Researcher: The target is the competence protein ComFB from Bacillus subtilis. Its site is a largely helical surface where hydrophobic side chains lie among charged ones, and the binder is an antibody Fv.

Target sequence: MLVNSKEIVMKELLDRYMDQLHMACTCQVCQNDVLALSLNKVSPSYVTDFKKIAYTKAELVDKQKNTAMLVILAESAAVVSESPSDLCQTKQEEAFIN

Starting antibody: VH: EVQLVQSGAEVKKPGSSVKVSCKASGGSTSSDFISWVRQAPGQGLEWMGAIELFYSLTNYAQKFQGRVTITADESTSTAYMELSSLRSEDTAVYYCARLELLTYALDYWGQGTLVTVSS VL: NFMLTQPHSVSESPGKTVTISCTRSSGSIDDDFVQWYQQRPGSAPTTVIYEDNKRFSGVPDRFSGSIDSSSNSASLTISGLKTEDEADYYCQSADESTGTIIFGGGTKLTVL

The predicted pose of the binder on its target:
């Protein structure tokens, strides 16, 4: 099995810190747009082994330090919040009411 | 909140295998990592291994390497732990628990599955 | 791979304070988060403390966790002991270089 370990780590960071990112909408479409923007700003780390996910996590997330990944997520969250996709579930629901 | 529900108790003979299931439900934004931990009667907690459910990536404790196989069915959010070549020393309660990747905390635990190995 | 060492048992009277230690054998206690679990007889473990010092949901504030870098140890402190606190307590950390989870040996708390 081949996986980009940064997808796993970035998704965990988004899930853990979502409230602190101040997203205007937290629907799955908006979350995926934040992840896409964020992952496109970093180089991938492909792995075939669970142990290497732990290594990627340790490199990207330091217990005593802020991470560049959280900065990237926050910047992406601001972009998505300002211009959410037409597929955003909040926008879809509001469109049906009108 | 995540709920983990395990399969029922089993009685096994030495030399056989046991397969315990763990179904996760209720988590909408949580990671899909499941750890397996066992506890022999009167003993402490012993980590056996873990799986990432979506990609089926596994990590095994060295003590169990070669005897334990952890698998997953992501469509049902179910993890499985199979322990082979059972001995009486394998009599224990087997727990699944959700692993939080960023901290390695086991934040939600299954109810446990008693496996008794006797002749 | 490191070990986490806990006292086998501790006891104290209701209303008093007890501290359970968890000493790491190699590498720094500061490198990896420490969690604490409570296990009552016949029950699955439940999370009490995660990320060194954060209480899990529903855990009374009389439970606290701390780290002492100089002794390379973590501690669980329970103040205002109640008889319901009588249980086994486990510390847990991880060796991130191997992605493995490491438990302490457990401490039986008796409330006299």
């Amino acid at each position: 099995m081949l996986v980009n370990s940064k997808e796993i780590v970035m998704k965990e960071l988004l899930d853990r810190y979502m409230d602190q990112l101040h997203m205007a909408c937290t629907c799955q479409v908006c979350q995926n747009d934040v992840l896409a923007l964020s992952l496109n700003k970093v180089s991938p780390s492909y792995v075939t082994d669970f142990k290497k996910i732990a290594y990627t996590k340790a490199e990207l997330v330091d217990k005593q330090k802020n991470t560049a990944m959280l900065v990237i997520l926050a910047e992406s969250a601001a972009v998505v919040s300002e211009s959410p996709s037409d597929l955003c579930q909040t926008k879809q629901e509001e469109a049906f009411i009108n | 909140e995540v709920q983990l529900v395990q399969s029922g108790a089993e009685v096994k003979k030495p030399g056989s295998s046991v397969k315990v299931s763990c179904k996760a439900s209720g988590g909408s934004t949580s990671s899909d990592f499941i750890s397996w931990v066992r506890q022999a009667p009167g003993q402490g907690l012993e980590w056996m291994g873990a799986i990432e459910l979506f990609y089926s990536l596994t990590n095994y404790a060295q003590k169990f390497q070669g005897r334990v196989t952890i698998t997953a069915d992501e469509s049902t959010s179910t993890a499985y732990m199979e322990l082979s070549s059972l001995r009486s020393e394998d009599t224990a309660v087997y727990y699944c628990a959700r692993l939080e990747l960023l901290t390695y905390a086991l934040d939600y635990w299954g109810q446990g599955t008693l496996v008794t190995v006797s002749s | 791979n490191f070990m986490l060492t806990q006292p086998h048992s501790v006891s104290e009277s209701p209303g008093k304070t007890v501290t359970i230690s968890c000493t790491r054998s190699s590498g720094s206690i500061d490198d990896d988060f420490v969690q604490w679990y409570q296990q009552r007889p016949g029950s699955a473990p439940t999370t009490v403390i995660y990320e060194d010092n954060k209480r899990f949901s529903g855990v009374p504030d009389r439970f606290s966790g701390s780290i002492d870098s100089s002794s390379n140890s973590a501690s669980l402190t329970i103040s205002g002991l109640k008889t319901e606190d009588e249980a086994d307590y486990y510390c847990q950390s991880a060796d991130e270089s191997t992605g493995t989870i490491i438990f302490g040996g457990g401490t039986k708390l008796t409330v006299l």

Modeller: Everything said here about binding is inferred from computed structures, and neither structures nor outcomes are measured. Numbering is sequential along each chain, with H: and L: marking the heavy and light chains and target residues left unprefixed.

Researcher: The first design combines H:Asn59Leu, H:Leu102Gln and L:Glu96Asp. What happens?

Modeller: Predicted binding is far weaker. In the parent sequence, H:Leu102 in CDR-H3 nestles against Glu12, Leu13, Arg16 and Lys57, H:Asn59 meets Phe50 and Lys51, and L:Glu96 forms a salt bridge with Lys57. The variant cannot be placed reliably, so its contacts are unknown. Polar glutamine may suit the leucine's niche poorly, but no substitution is isolated.

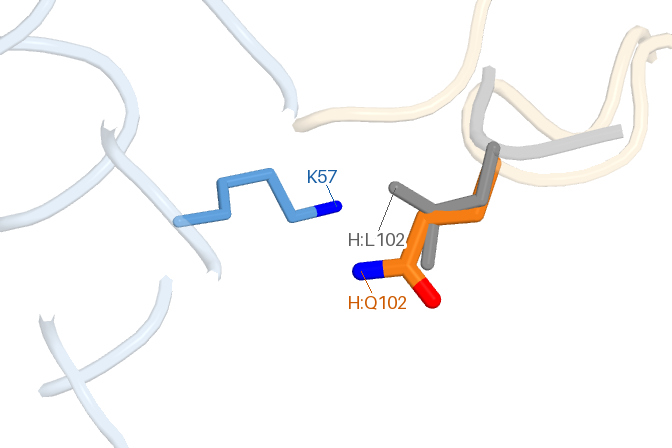
H:Leu102Gln near Lys57, with the old binder overlaid on the new pose, the old side chain gray, the new one orange and target residues blue. Each close-up shows one of several predicted models, with close polar atoms joined by dashes; the text counts only contacts that most of the models share.

Researcher: What about H:Asp32Arg in CDR-H1 with H:Leu101Phe in CDR-H3?

Modeller: The modelled interface improves greatly, and this becomes the parent sequence. Phenylalanine keeps leucine's contacts with Glu12 and Ile53 and also reaches Phe50, Ala54 and Lys57. Arginine brushes Ile8, Lys11 and Glu12, where aspartate has no lasting contact, and H:Tyr55 gains a hydrogen bond to Glu7. Broader packing and a positive charge near Glu12 could both contribute.

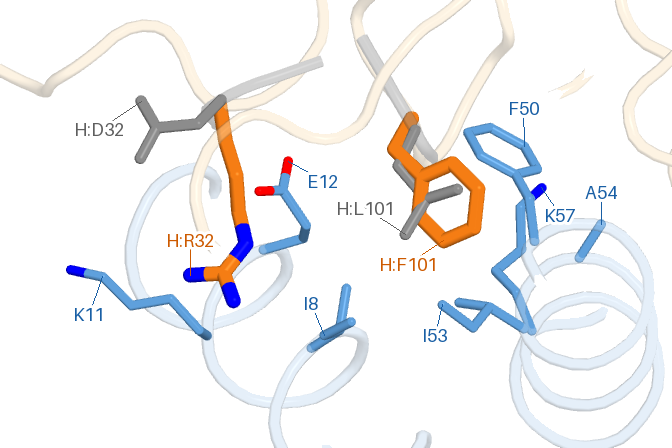
H:Leu101Phe and H:Asp32Arg with Ile8, Glu12, Phe50, Ile53, Ala54 and Lys57.

Researcher: And H:Ala50Trp, H:Asn59Val, H:Leu102Tyr and L:Thr98Tyr?

Modeller: These are predicted to be very harmful. In the parent sequence, H:Ala50 and H:Asn59 sit against Phe50, H:Leu102 lies against Leu13, and L:Thr98 skims Lys51 and Ala54. No dependable pose emerges for the variant, so crowding by the larger aromatic side chains is only a guess.

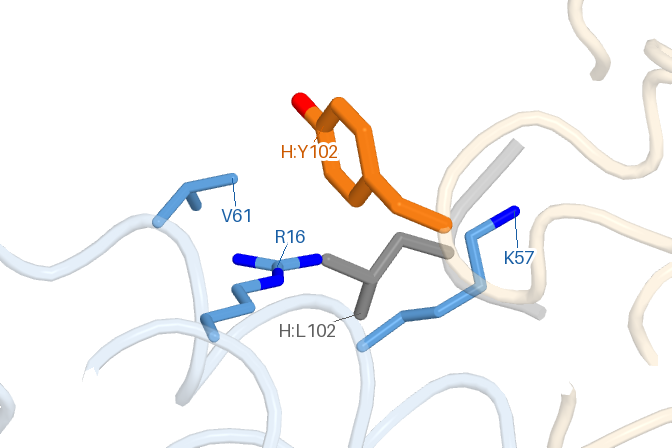
H:Leu102Tyr near Arg16, Lys57 and Val61, with the old binder overlaid on the new pose.

Researcher: How do H:Thr58Ala, H:Phe101Leu and L:Phe33Tyr fare?

Modeller: They are predicted to weaken binding slightly. Leucine retains Glu12 and Lys57 but gives up the ring's contacts with Phe50, Ile53 and Ala54. H:Ala58 still grazes Phe50, and L:Tyr33 still rests on Lys63. The lost packing may matter, though the substitutions cannot be separated.

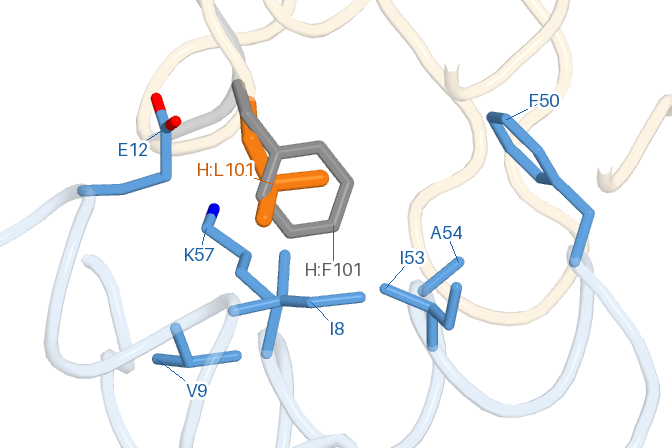
H:Phe101Leu with Glu12, Phe50, Ile53, Ala54 and Lys57.

Researcher: What about H:Phe33Leu in CDR-H1 and H:Ala50Phe in CDR-H2?

Modeller: The modelled interface deteriorates. Both positions still touch the target's Phe50, but H:Leu33 lacks the ring's reach to Ile8 and Glu12, and H:Tyr55 loses its hydrogen bond to Glu7. A ring added nearby apparently does not replace the one removed.

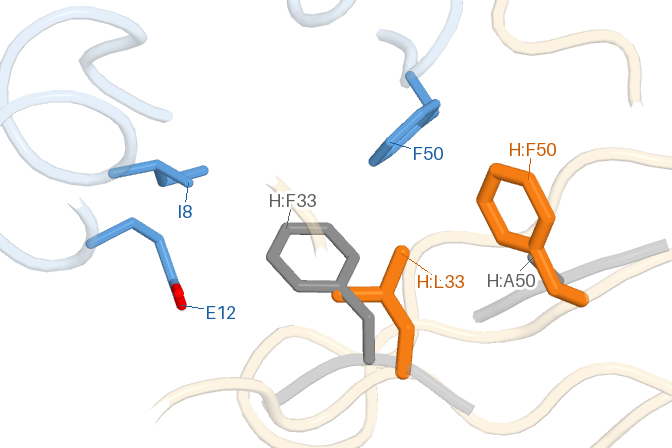
H:Phe33Leu and H:Ala50Phe with the target's Ile8, Glu12 and Phe50.

Researcher: What comes of H:Ser30Asn with L:Asp30Gly and L:Phe33Asp?

Modeller: Predicted binding is stronger, and all three are carried forward. In CDR-L1, L:Asp33 preserves the contact with Lys63 and adds a salt bridge to Lys65, which also pairs with L:Glu51. A carboxylate plausibly suits these lysines better than a ring. L:Gly30 keeps the backbone hydrogen bond to Lys63, which needs no side chain, while H:Asn30, like the serine, makes no steady contact.

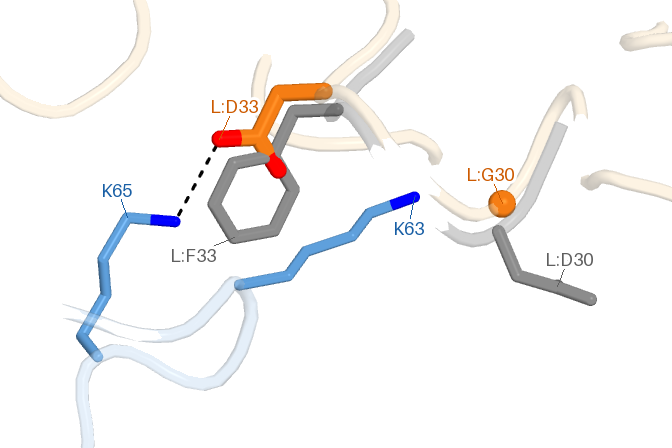
L:Phe33Asp and L:Asp30Gly beside Lys63 and Lys65.

Researcher: And H:Thr58Ala together with L:Glu96Asp, L:Gly99Ala and L:Thr100Glu in CDR-L3?

Modeller: The set is predicted to be harmless but no help, so the parent sequence stays. The shorter L:Asp96 still pairs with Lys57 and touches Ala58. L:Ala99 meets Phe50, whereas glycine only skims Ala54, and L:Glu100 just reaches Lys51. Meanwhile H:Leu57 loses Phe50 and Ile53, perhaps offsetting those gains.

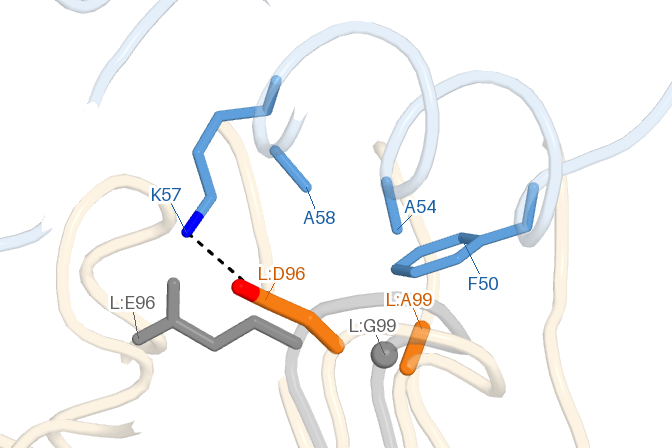
L:Glu96Asp and L:Gly99Ala with Phe50, Ala54, Lys57 and Ala58.

Researcher: What happens with H:Glu52Tyr, H:Leu102Tyr and L:Lys54Trp?

Modeller: They are predicted to weaken binding greatly. In the parent sequence, H:Glu52 lies on Phe50, and L:Lys54 is close to the similarly charged Arg16. Removing that repulsion sounds attractive, but the variant has no trustworthy pose. This recurs whenever H:Leu102 is replaced, suggesting a snug fit for leucine, although other substitutions always accompany the change.

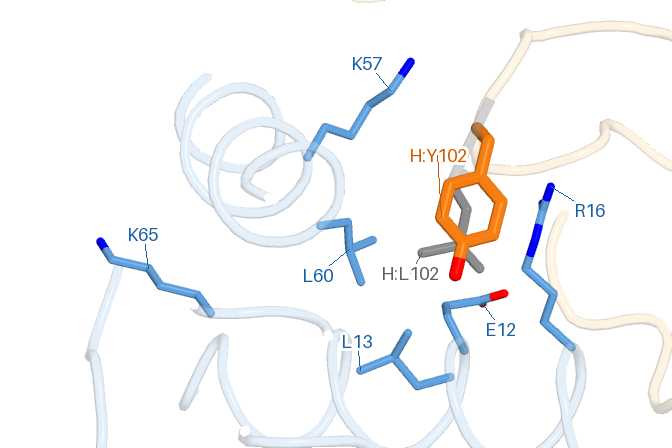
H:Leu102Tyr among Glu12, Leu13, Arg16, Lys57, Leu60 and Lys65.

Researcher: How about H:Thr29Arg, H:Thr103Tyr and L:Thr98Trp?

Modeller: The modelled interface deteriorates sharply. Arginine keeps threonine's packing on Asp15 and adds salt bridges to Glu12 and Asp15. Tryptophan turns a glancing contact into packing on Ala54, Tyr55 and Ala58, while H:Tyr103 remains marginal near Arg16. However, H:Tyr55 loses Met1 and Glu7, and H:Asn59 its hydrogen bond to Lys51. The added bulk may disturb CDR-H2, but the contacts do not explain so large a decline.

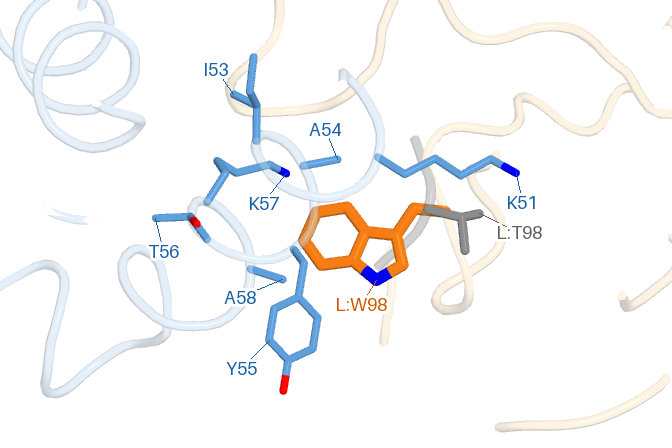
L:Thr98Trp near Lys51, Ala54, Tyr55 and Ala58.

Researcher: And the pair H:Glu100Asp and L:Asp32Asn?

Modeller: Predicted binding is essentially unchanged, and neither is kept. Shortening the CDR-H3 acid leaves a negative charge near Glu12, so any repulsion presumably persists. L:Asn32 bonds to Lys63 through its backbone, just as aspartate does.

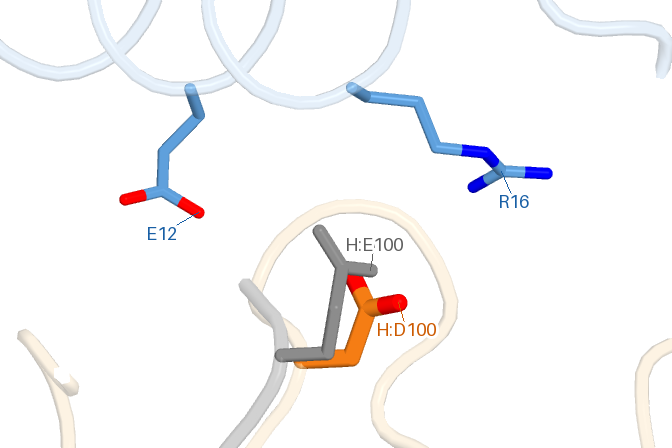
H:Glu100Asp near Glu12 and Arg16.

Researcher: What do H:Tyr104Phe in CDR-H3 and L:Phe56Pro in CDR-L2 do?

Modeller: Together they are predicted to be neutral, leaving the parent sequence in place. Without the hydroxyl, the ring settles against Lys57, which tyrosine only brushes. Neither light-chain residue has a lasting target contact. Elsewhere, H:Arg32 gains a salt bridge to Glu12, while H:Asn59 loses its hydrogen bond to Lys51.

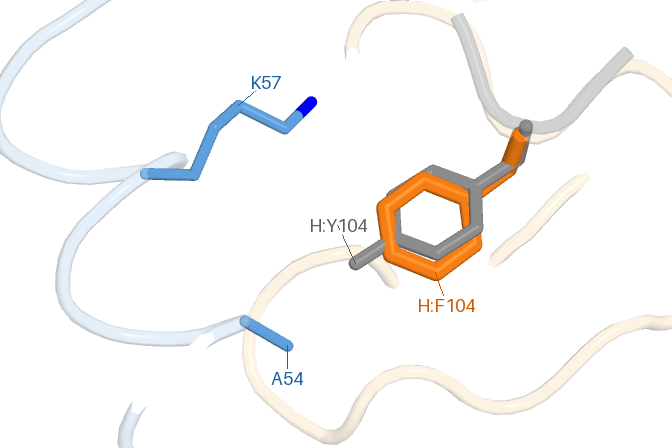
H:Tyr104Phe beside Ala54 and Lys57.

Researcher: What about H:Phe101Leu with L:Asp32Asn?

Modeller: The modelled interface holds about level, and the parent sequence stays. Leucine keeps Glu12, Ile53 and Lys57 but misses Ile8 and Ala54, while L:Asn32 retains the backbone bond to Lys63. The ring therefore seems dispensable here, which cautions against crediting it alone for the earlier large gain.

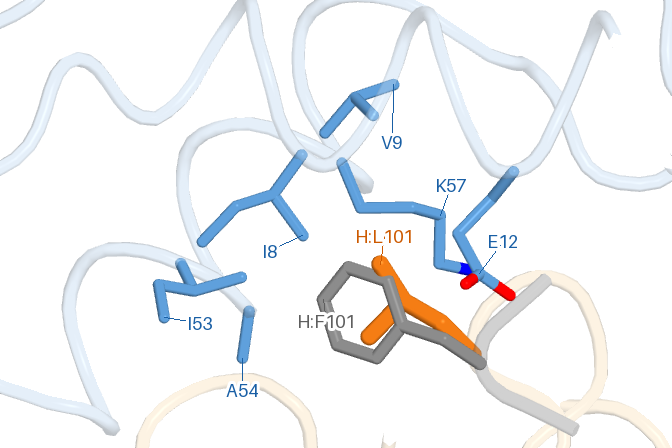
H:Phe101Leu with Ile8, Glu12, Ile53, Ala54 and Lys57.

Researcher: And H:Thr58Ala with L:Asp33Tyr?

Modeller: Predicted binding is slightly weaker. Tyrosine still lies against Lys63 but cannot form aspartate's salt bridge to Lys65. Since H:Ala58 grazes Phe50 much as threonine does, the missing charge is the likelier cause.

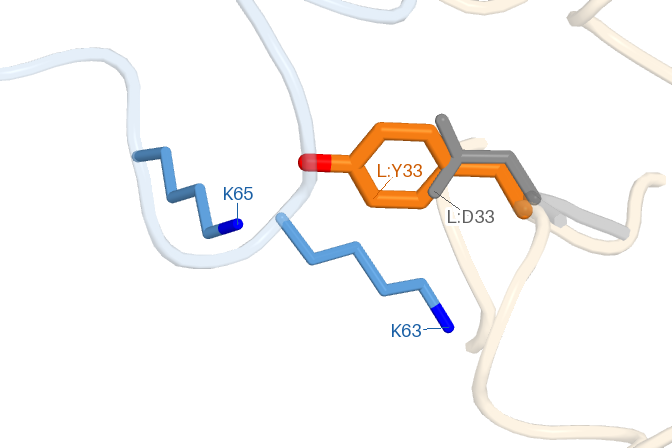
L:Asp33Tyr beside Lys63 and Lys65.

Researcher: How does a design with H:Thr29Ser, H:Thr103Ser, L:Glu96Asp and L:Ser97Pro fare?

Modeller: It is predicted to leave binding much the same and is not adopted. H:Ser29 keeps Asp15, H:Ser103 stays peripheral, and L:Asp96 retains the Lys57 salt bridge. L:Pro97 turns a light touch on the target's Tyr55 into a hydrogen bond between backbones. L:Glu51 loses its pairing with Lys65, possibly cancelling that gain.

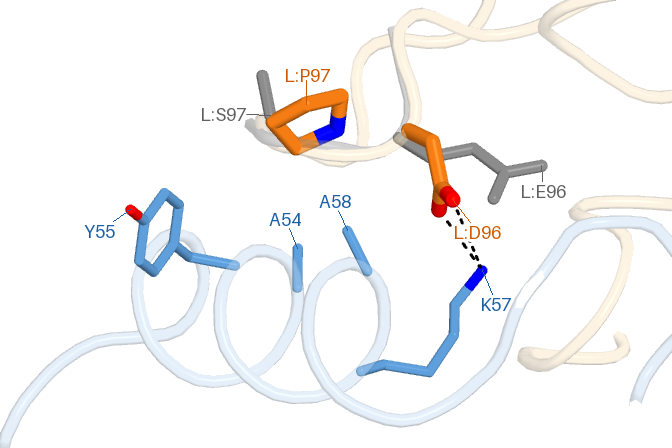
L:Glu96Asp and L:Ser97Pro with Ala54, Tyr55, Lys57 and Ala58.

Researcher: What about H:Phe54Thr, H:Tyr104Phe, L:Asp32Asn and L:Phe56Pro?

Modeller: The combination is predicted to strengthen binding and becomes the parent sequence. H:Phe104 again settles onto Lys57, and L:Asn32 keeps the backbone bond to Lys63. H:Arg32 shifts from Ile8 to Lys11 and forms salt bridges with Glu12 and Asp15. Only H:Phe54Thr is new, the others having appeared in neutral designs, yet this position, like L:Pro56, has no steady contact before or after. An indirect effect on loop shape is possible, as is cooperation among the substitutions.

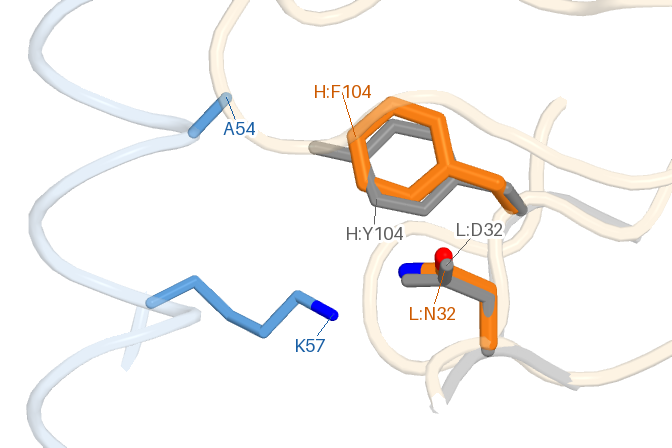
H:Tyr104Phe and L:Asp32Asn, with the target's Ala54 and Lys57.

Researcher: Which design is best overall?

Modeller: That last one, with predicted binding far stronger than at the start. It carries H:Ser30Asn, H:Asp32Arg, H:Phe54Thr, H:Leu101Phe, H:Tyr104Phe, L:Asp30Gly, L:Asp32Asn, L:Phe33Asp and L:Phe56Pro.

Final antibody: VH: EVQLVQSGAEVKKPGSSVKVSCKASGGSTNSRFISWVRQAPGQGLEWMGAIELTYSLTNYAQKFQGRVTITADESTSTAYMELSSLRSEDTAVYYCARLEFLTFALDYWGQGTLVTVSS VL: NFMLTQPHSVSESPGKTVTISCTRSSGSIGDNDVQWYQQRPGSAPTTVIYEDNKRPSGVPDRFSGSIDSSSNSASLTISGLKTEDEADYYCQSADESTGTIIFGGGTKLTVL

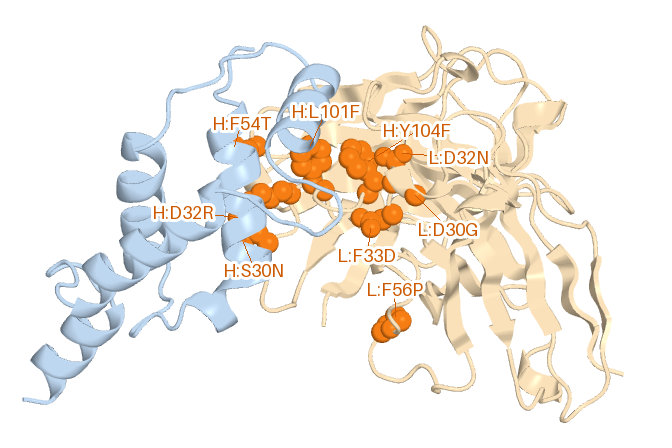
The whole final complex, with the target pale blue, the binder pale orange and side chains that differ from the start as orange spheres.

Researcher: So what does this target want from a binder?

Modeller: The predictions favor a hydrophobic center flanked by complementary charges. H:Phe33, H:Tyr55 and H:Leu57 cover the patch around Met1, Ile8 and Phe50, alongside a small H:Ala50. In CDR-H3, they favor H:Leu102 against Leu13 and Arg16, with H:Phe101 beside it, though leucine there costs little or nothing. At the edges, they favor positive H:Arg32 facing Glu12 and Asp15, and acids facing the basic residues: L:Asp33 with Lys65, L:Glu51 with Arg16, L:Asp52 with Lys63, and L:Glu96 or aspartate with Lys57.

The main things to avoid, judging from grouped substitutions, are replacing H:Leu102, shrinking H:Phe33, and putting large aromatics in place of H:Ala50 or L:Thr98. Added contacts alone do not ensure stronger predicted binding, especially when existing ones are lost.